# Fitting a minibinder to a VapC toxin

How do you cover a surface where oily side chains sit right beside charged ones? That was the problem posed by a site on a type II toxin-antitoxin system VapC family toxin from a Thermoproteota archaeon, where helices rich in nonpolar residues flank a strand and loop bearing arginines.

Target sequence: MAGAEVLDTNLLIEGRRGLTTIFNVIEYPPALKGSRILFPRKEDLMRALSISVRLRAVGKPVPAVDMVIAAMRLNRDIGLVTKNRHFLAIKEVEPDLRLELVEEG

The starting minibinder, 91 residues long: NEDEEEEEKIEQLMAALLFIKGFILMFTSGNPNADYNVEVTEEEVKKMDSDELEAEVNKVIDKLDPNDPVGQIYIKFLRTGLKLFKSLKAQ

Folding the sequences together gives this model.
Amino acid sequence: MAGAEVLDTNLLIEGRRGLTTIFNVIEYPPALKGSRILFPRKEDLMRALSISVRLRAVGKPVPAVDMVIAAMRLNRDIGLVTKNRHFLAIKEVEPDLRLELVEEG
Amino acid sequence: NEDEEEEEKIEQLMAALLFIKGFILMFTSGNPNADYNVEVTEEEVKKMDSDELEAEVNKVIDKLDPNDPVGQIYIKFLRTGLKLFKSLKAQ
């Protein structure tokens, strides 16, 4: 079933637990308990490298972690809800990234 | 509150060690596209010697190709995790 969602750090801070990534847990270590933690696969790292090359070619480099996070979601067909505008640049070269960008309020 | 600060430090150490162990497992695994359950306990972190951990990490780094772009990513993450763990332990 497509539509599974990996919890972003803000949802973990609010107390939700479930599926998340090691990068979210590093940001919010209390989530280490009660979460299932995804690590990037080799294919995620390879896709992140491809994203990096394409973004540099258009003059829009972004942090490596953001590219790995995007690759993890793309390879698993998982959407992303985030405040991080770097993912807009990533979506330019990876249009299949299902992205909902939210404002900080 | 010192108990709350110590708990937070232990959780940070556990997250850093989990990060390191996960990337070591990815490298040593026969299936690089599998999802793994990696576990770390509070006791493990409290007893972990930073020099011993660094030696383990360096063994993995020594087997990676520094001219391979995927290898470079592995090396960067392993070194970042190790630096974080050592910094937290030194506090």

At the start, binder helix 1 lay against target I22, F23, I26, P29, L32 and F39. A binder loop met target R41, K42 and E43, while helix 4 covered target L45 and L49. All structures and binding verdicts here were computed, not measured.

Each design added substitutions to the template, meaning the best binder so far, and was judged against it.

1. I'd call Q12I+M14I a heavy loser for predicted binding. In helix 1, position 12 still touched target P29 and position 14 still touched target L32, so the contacts did not explain the drop. Isoleucine branches close to the backbone, which may have suited this helix poorly.

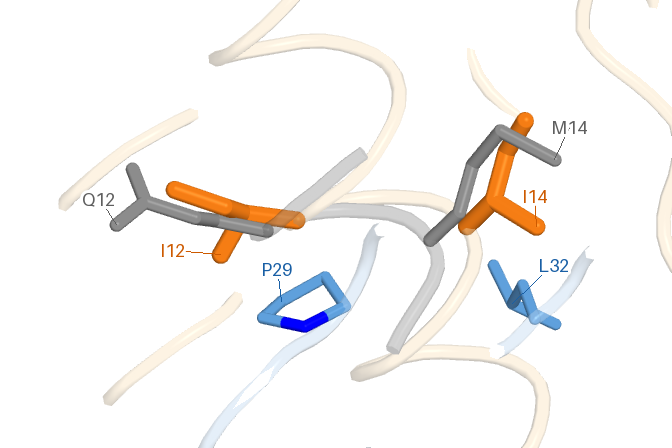
Q12I and M14I beside target P29 and L32, with old side chains in gray, new ones in orange and target residues in blue. Here and below, any dashes link polar atoms that lie close in one sampled model; the text follows the consensus of the predictions, so the two can differ.

2. Predicted affinity fell sharply following L18I+F23A+N33Y. Binder L18 had reached target I22, L32 and F39, whereas isoleucine kept only I22. Alanine at 23 gave up most of the packing on target F39 and P40. In the loop, Y33 lost the hydrogen bond to target E43's backbone, and binder P32 let go of target K42. Any of these losses could have mattered.

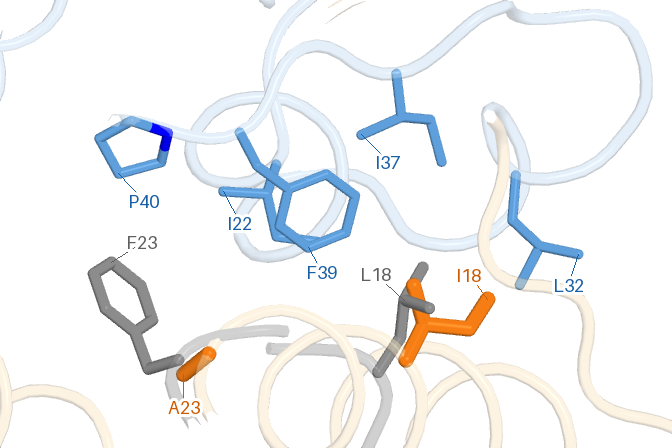
L18I and F23A with target I22, L32, F39 and P40.

3. The modeled complex suggested that A15F+P69M greatly loosened binding. The ring at 15 met target I26 instead of P29, while position 69 stayed on target L49. Helix 4 gained contacts, but binder F19 left target F23 and binder P32 lost its backbone hydrogen bond to target K42. Perhaps the added bulk shifted the binder.

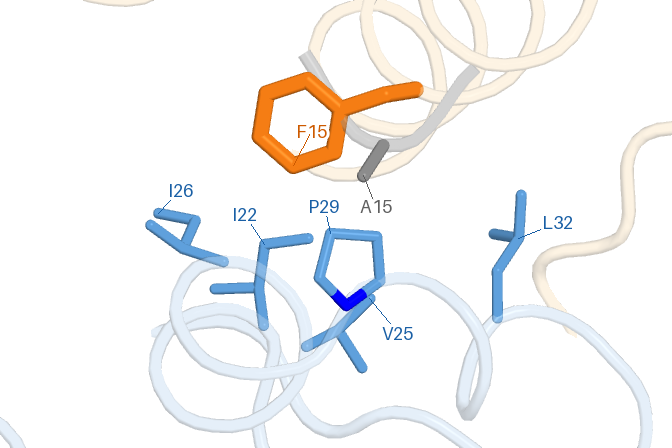
A15F among target V25, I26 and P29.

4. After A15Y+Y74M, the binder was predicted to hold on far more loosely than the template. A15 had rested on target P29, and Y74, in helix 4, on target L45. The variant could not be placed reliably, so crowding at 15 and loss of the ring at 74 were only plausible causes.

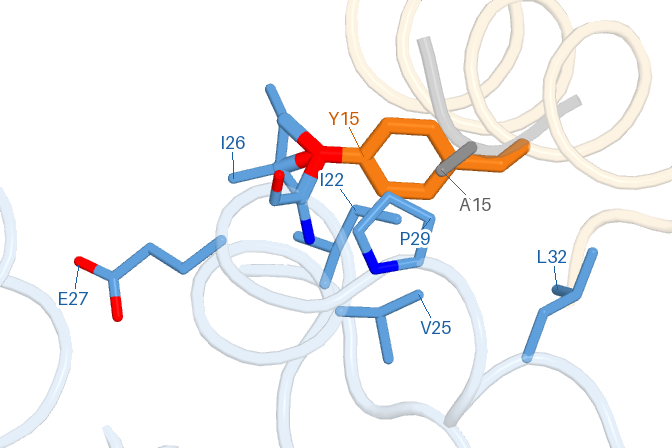
A15Y with target V25, I26, E27 and P29.

5. It seemed from the model that L18Y+P69N+F77Q was unfavorable to binding. Y18 kept leucine's partners and added target I37, and N69 stayed on target L49. However, Q77 only grazed target F23, where phenylalanine had covered both it and target V68. The binder loop also lost hydrogen bonds to target K42 and E43.

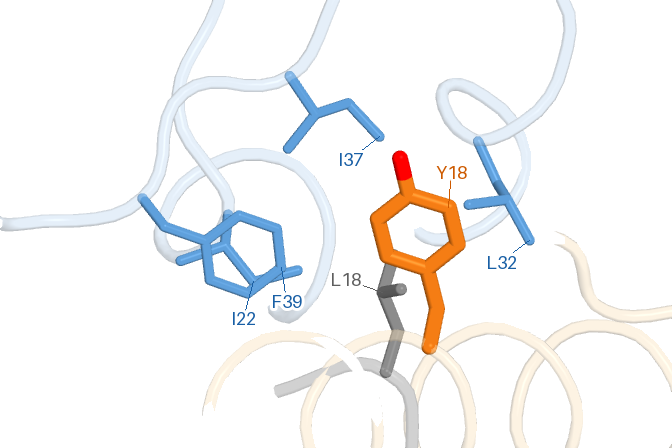
L18Y facing target I22, L32, I37 and F39.

6. I'd call E11W+L18K+F19E a loser by a wide margin in predicted binding. No trustworthy pose emerged. Binder E11 had touched target P30, while L18 and F19 had covered the oily patch around target I22. Burying charges there would mean stripping away their water with little compensation, a likely reason for the result.

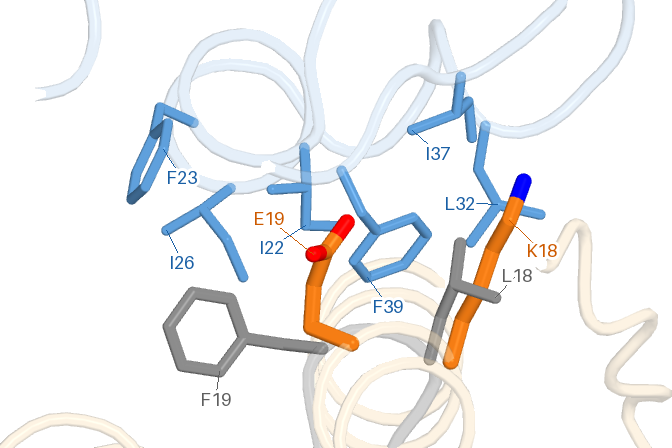
L18K and F19E laid onto the template's pose, near target I22, F23, I26, L32 and F39.

7. Computed affinity decreased following A34P+F77H. Histidine at 77 kept target F23 but lost V68, and proline at 34 gave up a faint contact with target R41. The loop's hydrogen bonds to target K42 and E43 disappeared. Proline may have constrained the loop, although design 5 also replaced F77 and lost those bonds without it.

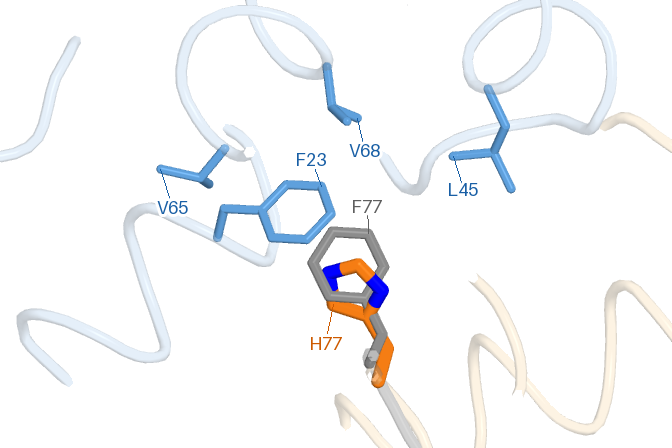
F77H with target F23, L45, V65 and V68.

8. The modeling suggested that A15G+F23D+D35N loosened binding severely. It gave no dependable arrangement, but each change carried a chemical risk. Glycine removed the methyl group facing target P29, aspartate put a charge by target F39 and P40, and asparagine neutralized the side chain that had paired with target R41 and R76.

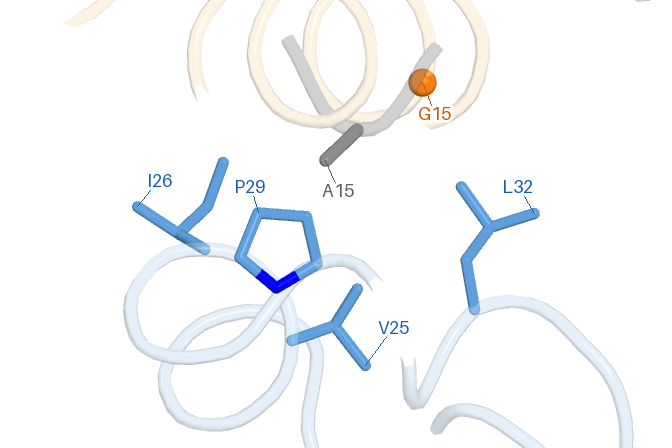
A15G laid onto the template's pose, beside target V25, I26 and P29.

9. After Q12W+F19V, the binder's expected grip was weaker than the template's. W12 kept target P29 and added I26, while V19 kept target I22 and I26 but fell short of target F23. The extra packing at 12 may not have made up for the missing ring at 19.

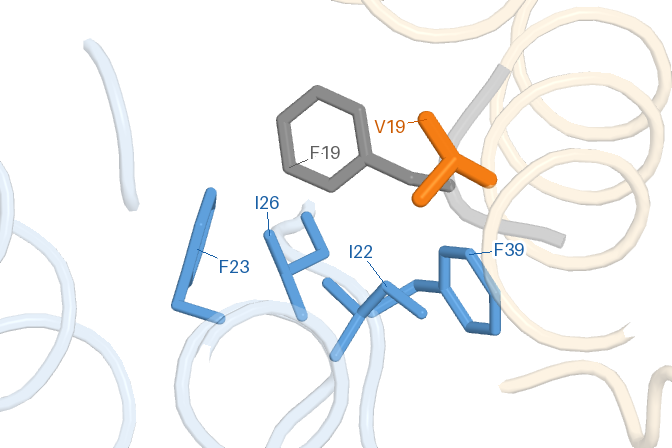
F19V with target I22, F23 and I26.

10. G22F+D35E appeared strongly unfavorable to modeled binding. Binder G22 had hardly met target F39, and phenylalanine now lay against both F39 and P40. Yet E35 lost aspartate's salt bridges to target R41 and R76, and binder N33 lost its bond to target E43. Either the longer acid or the new ring could have displaced the loop.

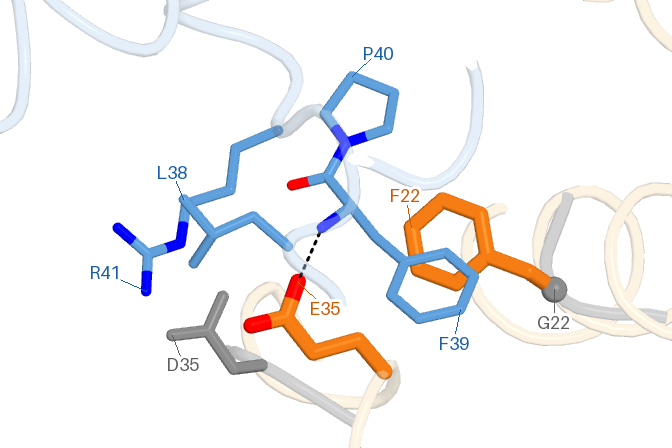
G22F and D35E near target F39, P40 and R41, with the old binder laid onto the new pose.

11. I'd call E11L+A15S neutral for predicted binding. L11 kept target P30 and added P29 and K33, while S15 kept target P29 and added I26. A small serine seemed tolerable in this pairing, but more contacts brought no clear gain, and the starting design remained the template.

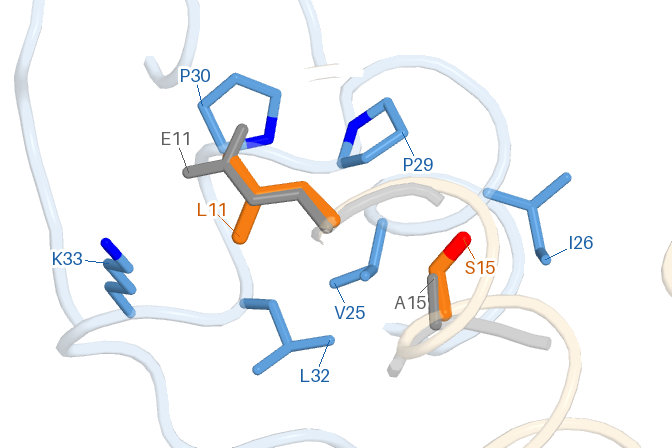
E11L and A15S with target I26, P29, P30 and K33.

12. Predicted affinity increased following A34K+N37E. In the binder loop, K34 only brushed target R41, as alanine had, while E37 came just within reach of target R36, where asparagine had lacked a stable partner. Attraction between acid and arginine may have helped, though such faint contacts could not settle the cause. Both substitutions entered the template.

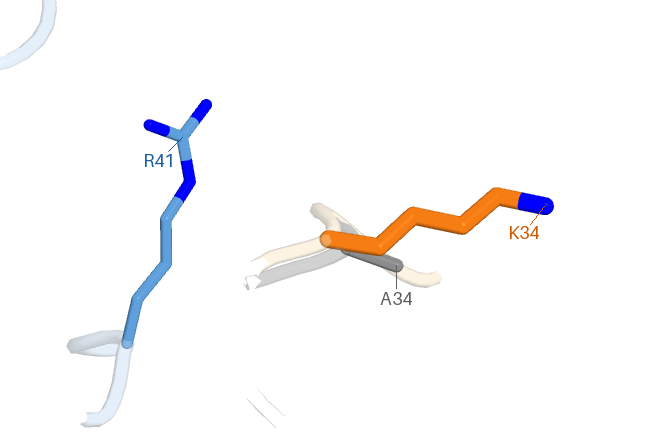
A34K beside target R41.

13. The calculations suggested that L18Q+G22I+P32Q made binding much looser than in the new template. The variant had no reliable placement. Binder L18 had covered target I22 and F39, G22 had sat close to F39, and P32 had bonded to target K42's backbone. A polar amide on the oily patch, with new bulk nearby, was a plausible problem.

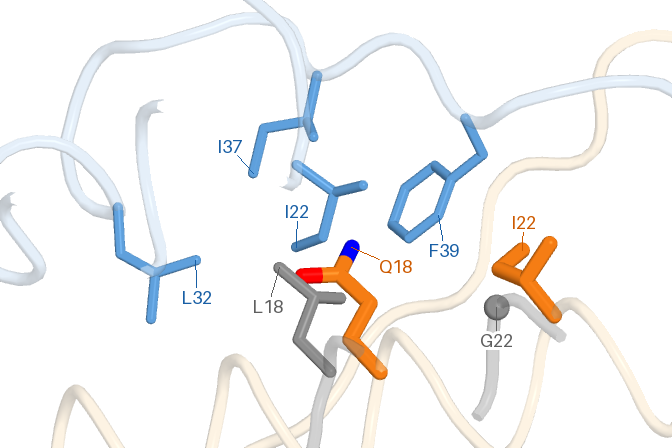
L18Q and G22I with target I22, L32, I37 and F39.

14. After E11D+Y74E+F77S, the binder was expected to hold the target more loosely. D11 retained the salt bridge to target K33 that E11 made in this template. E74 traded packing on target L45 for a salt bridge with K42, S77 lost target F23, and the loop lost hydrogen bonds to target K42's backbone. The new charge pair apparently could not offset those losses.

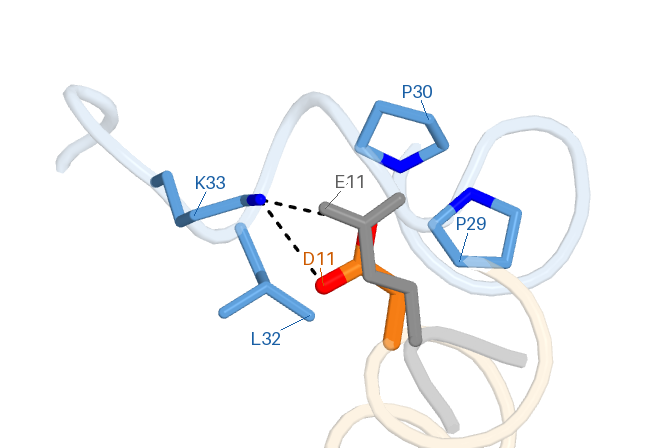
E11D near target P29, P30 and K33.

15. It seemed that E11L+F23L+P32M was favorable to predicted binding. L11 exchanged the salt bridge with target K33 for nonpolar contact with P29 and P30. L23 only skimmed target F39 and P40, and M32 preserved the backbone bond to target K42. Elsewhere, binder A15 reached target V25, and binder Y74 gained hydrogen bonds to the backbone of target P40 and R41. The smaller residue at 23 may have made room for that tyrosine, but no design isolated it. All three substitutions were carried forward.

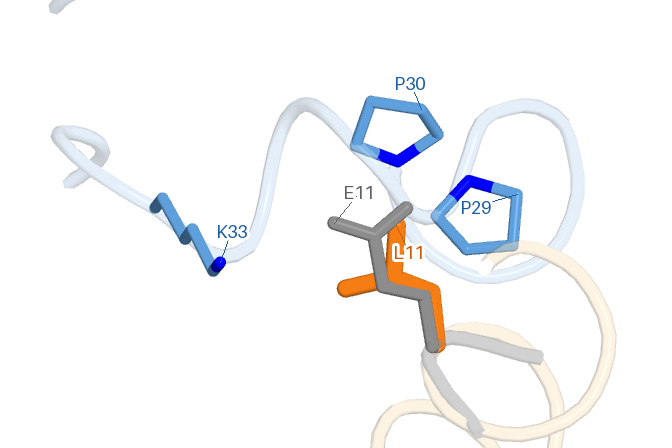
E11L with target P29, P30 and K33.

16. I'd call M14I+L18F a major loser for computed binding. I14 stayed on target L32, while F18 swapped that residue for target I37. Binder A15 lost target V25, and binder E37 lost the salt bridge it now made with target R36. These changes suggested that reshaping helix 1's face could disturb distant contacts.

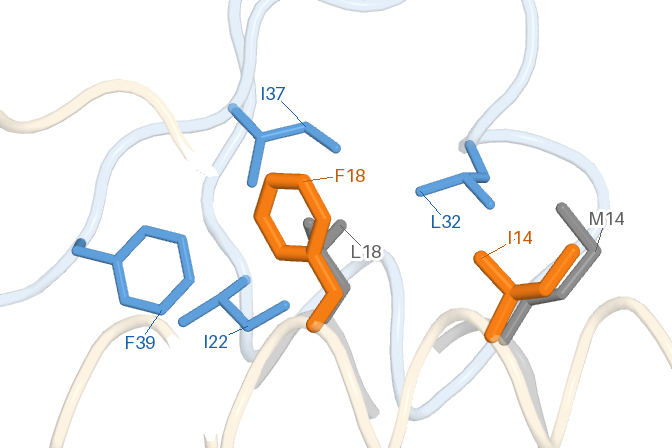
M14I and L18F against target I22, L32, I37 and F39.

17. Modeled affinity dropped steeply following A15R+Y74R. No convincing complex was found. Binder A15 had nestled against target V25 and P29, probably too tight a spot for arginine. Y74 had combined backbone hydrogen bonds with packing on target K42 and L45, and a positive charge there risked repelling target R41 and K42.

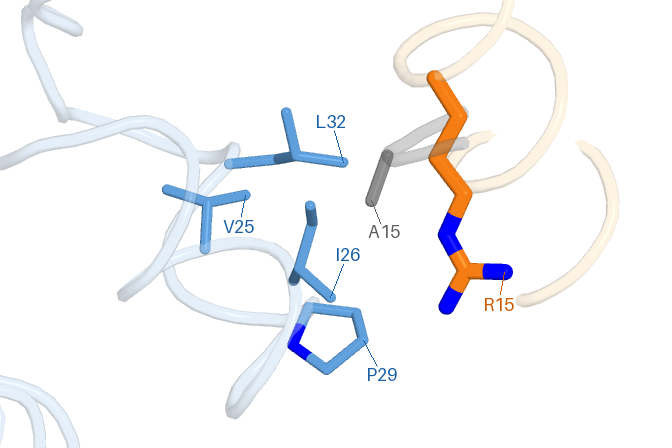
A15R among target V25, I26, P29 and L32.

18. The modeled complex suggested that M14R+L18Y greatly weakened binding. R14 still touched target L32, and Y18 added target I37 to leucine's partners. However, binder A15 lost target V25, N33 stopped packing against target E43, and Y74 lost its bond to target P40. The larger, more polar pair may have kept the binder from seating closely.

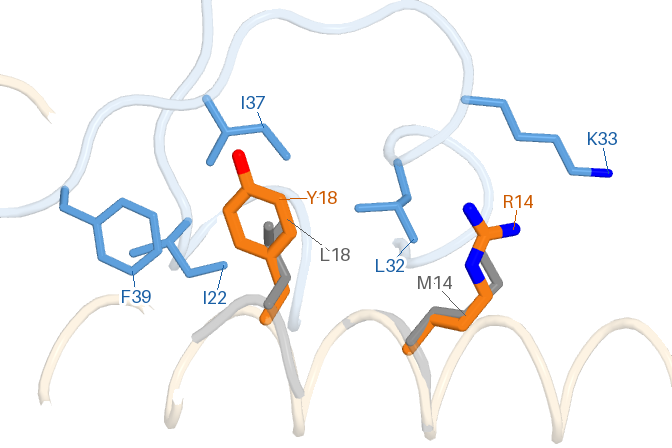
M14R and L18Y with target I22, L32, K33, I37 and F39.

The best binder was design 15, carrying E11L+F23L+P32M+A34K+N37E relative to the start. Its predicted binding was far better than the original's, and its interface was modeled with confidence.

Final sequence: NEDEEEEEKILQLMAALLFIKGLILMFTSGNMNKDYEVEVTEEEVKKMDSDELEAEVNKVIDKLDPNDPVGQIYIKFLRTGLKLFKSLKAQ

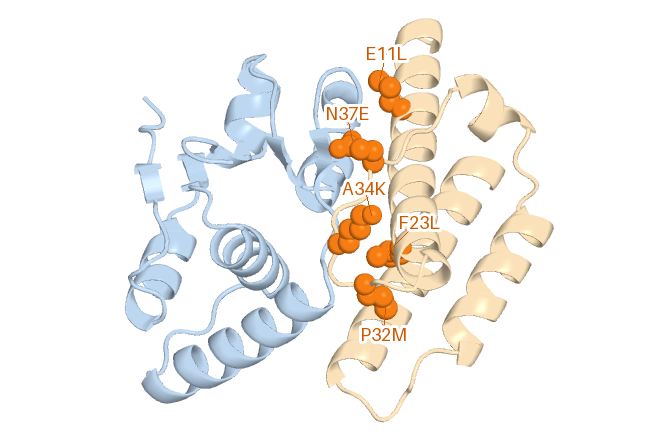
The final complex, with the target pale blue, the binder pale orange and side chains that differ from the start as orange spheres.

What did this target want? Substitutions always came in groups, so preferences at single positions remain inferences. On binder helix 1, the predictions favored a fitted nonpolar face: L11 on target P29 and P30, M14 on target L32, a small residue such as alanine at 15, and L18 and F19 over the patch around target I22. Every design that replaced L18 fared worse, even with another hydrophobic residue, whereas leucine could replace phenylalanine at 23.

In the binder loop, they favored hydrogen bonds from positions 32 and 33 to the backbone of target K42 and E43, aspartate at 35 for target R41 and R76, and glutamate at 37 for target R36. On helix 4, they favored nonpolar V70 and I73 around target L45, tyrosine at 74 to both pack and hydrogen bond, and phenylalanine at 77 against target F23.

The predictions argued against bulk at binder positions 15 and 22, charged or polar groups at 18 and 19, polar replacements at 77, and extra contacts gained at the expense of the loop's backbone hydrogen bonds.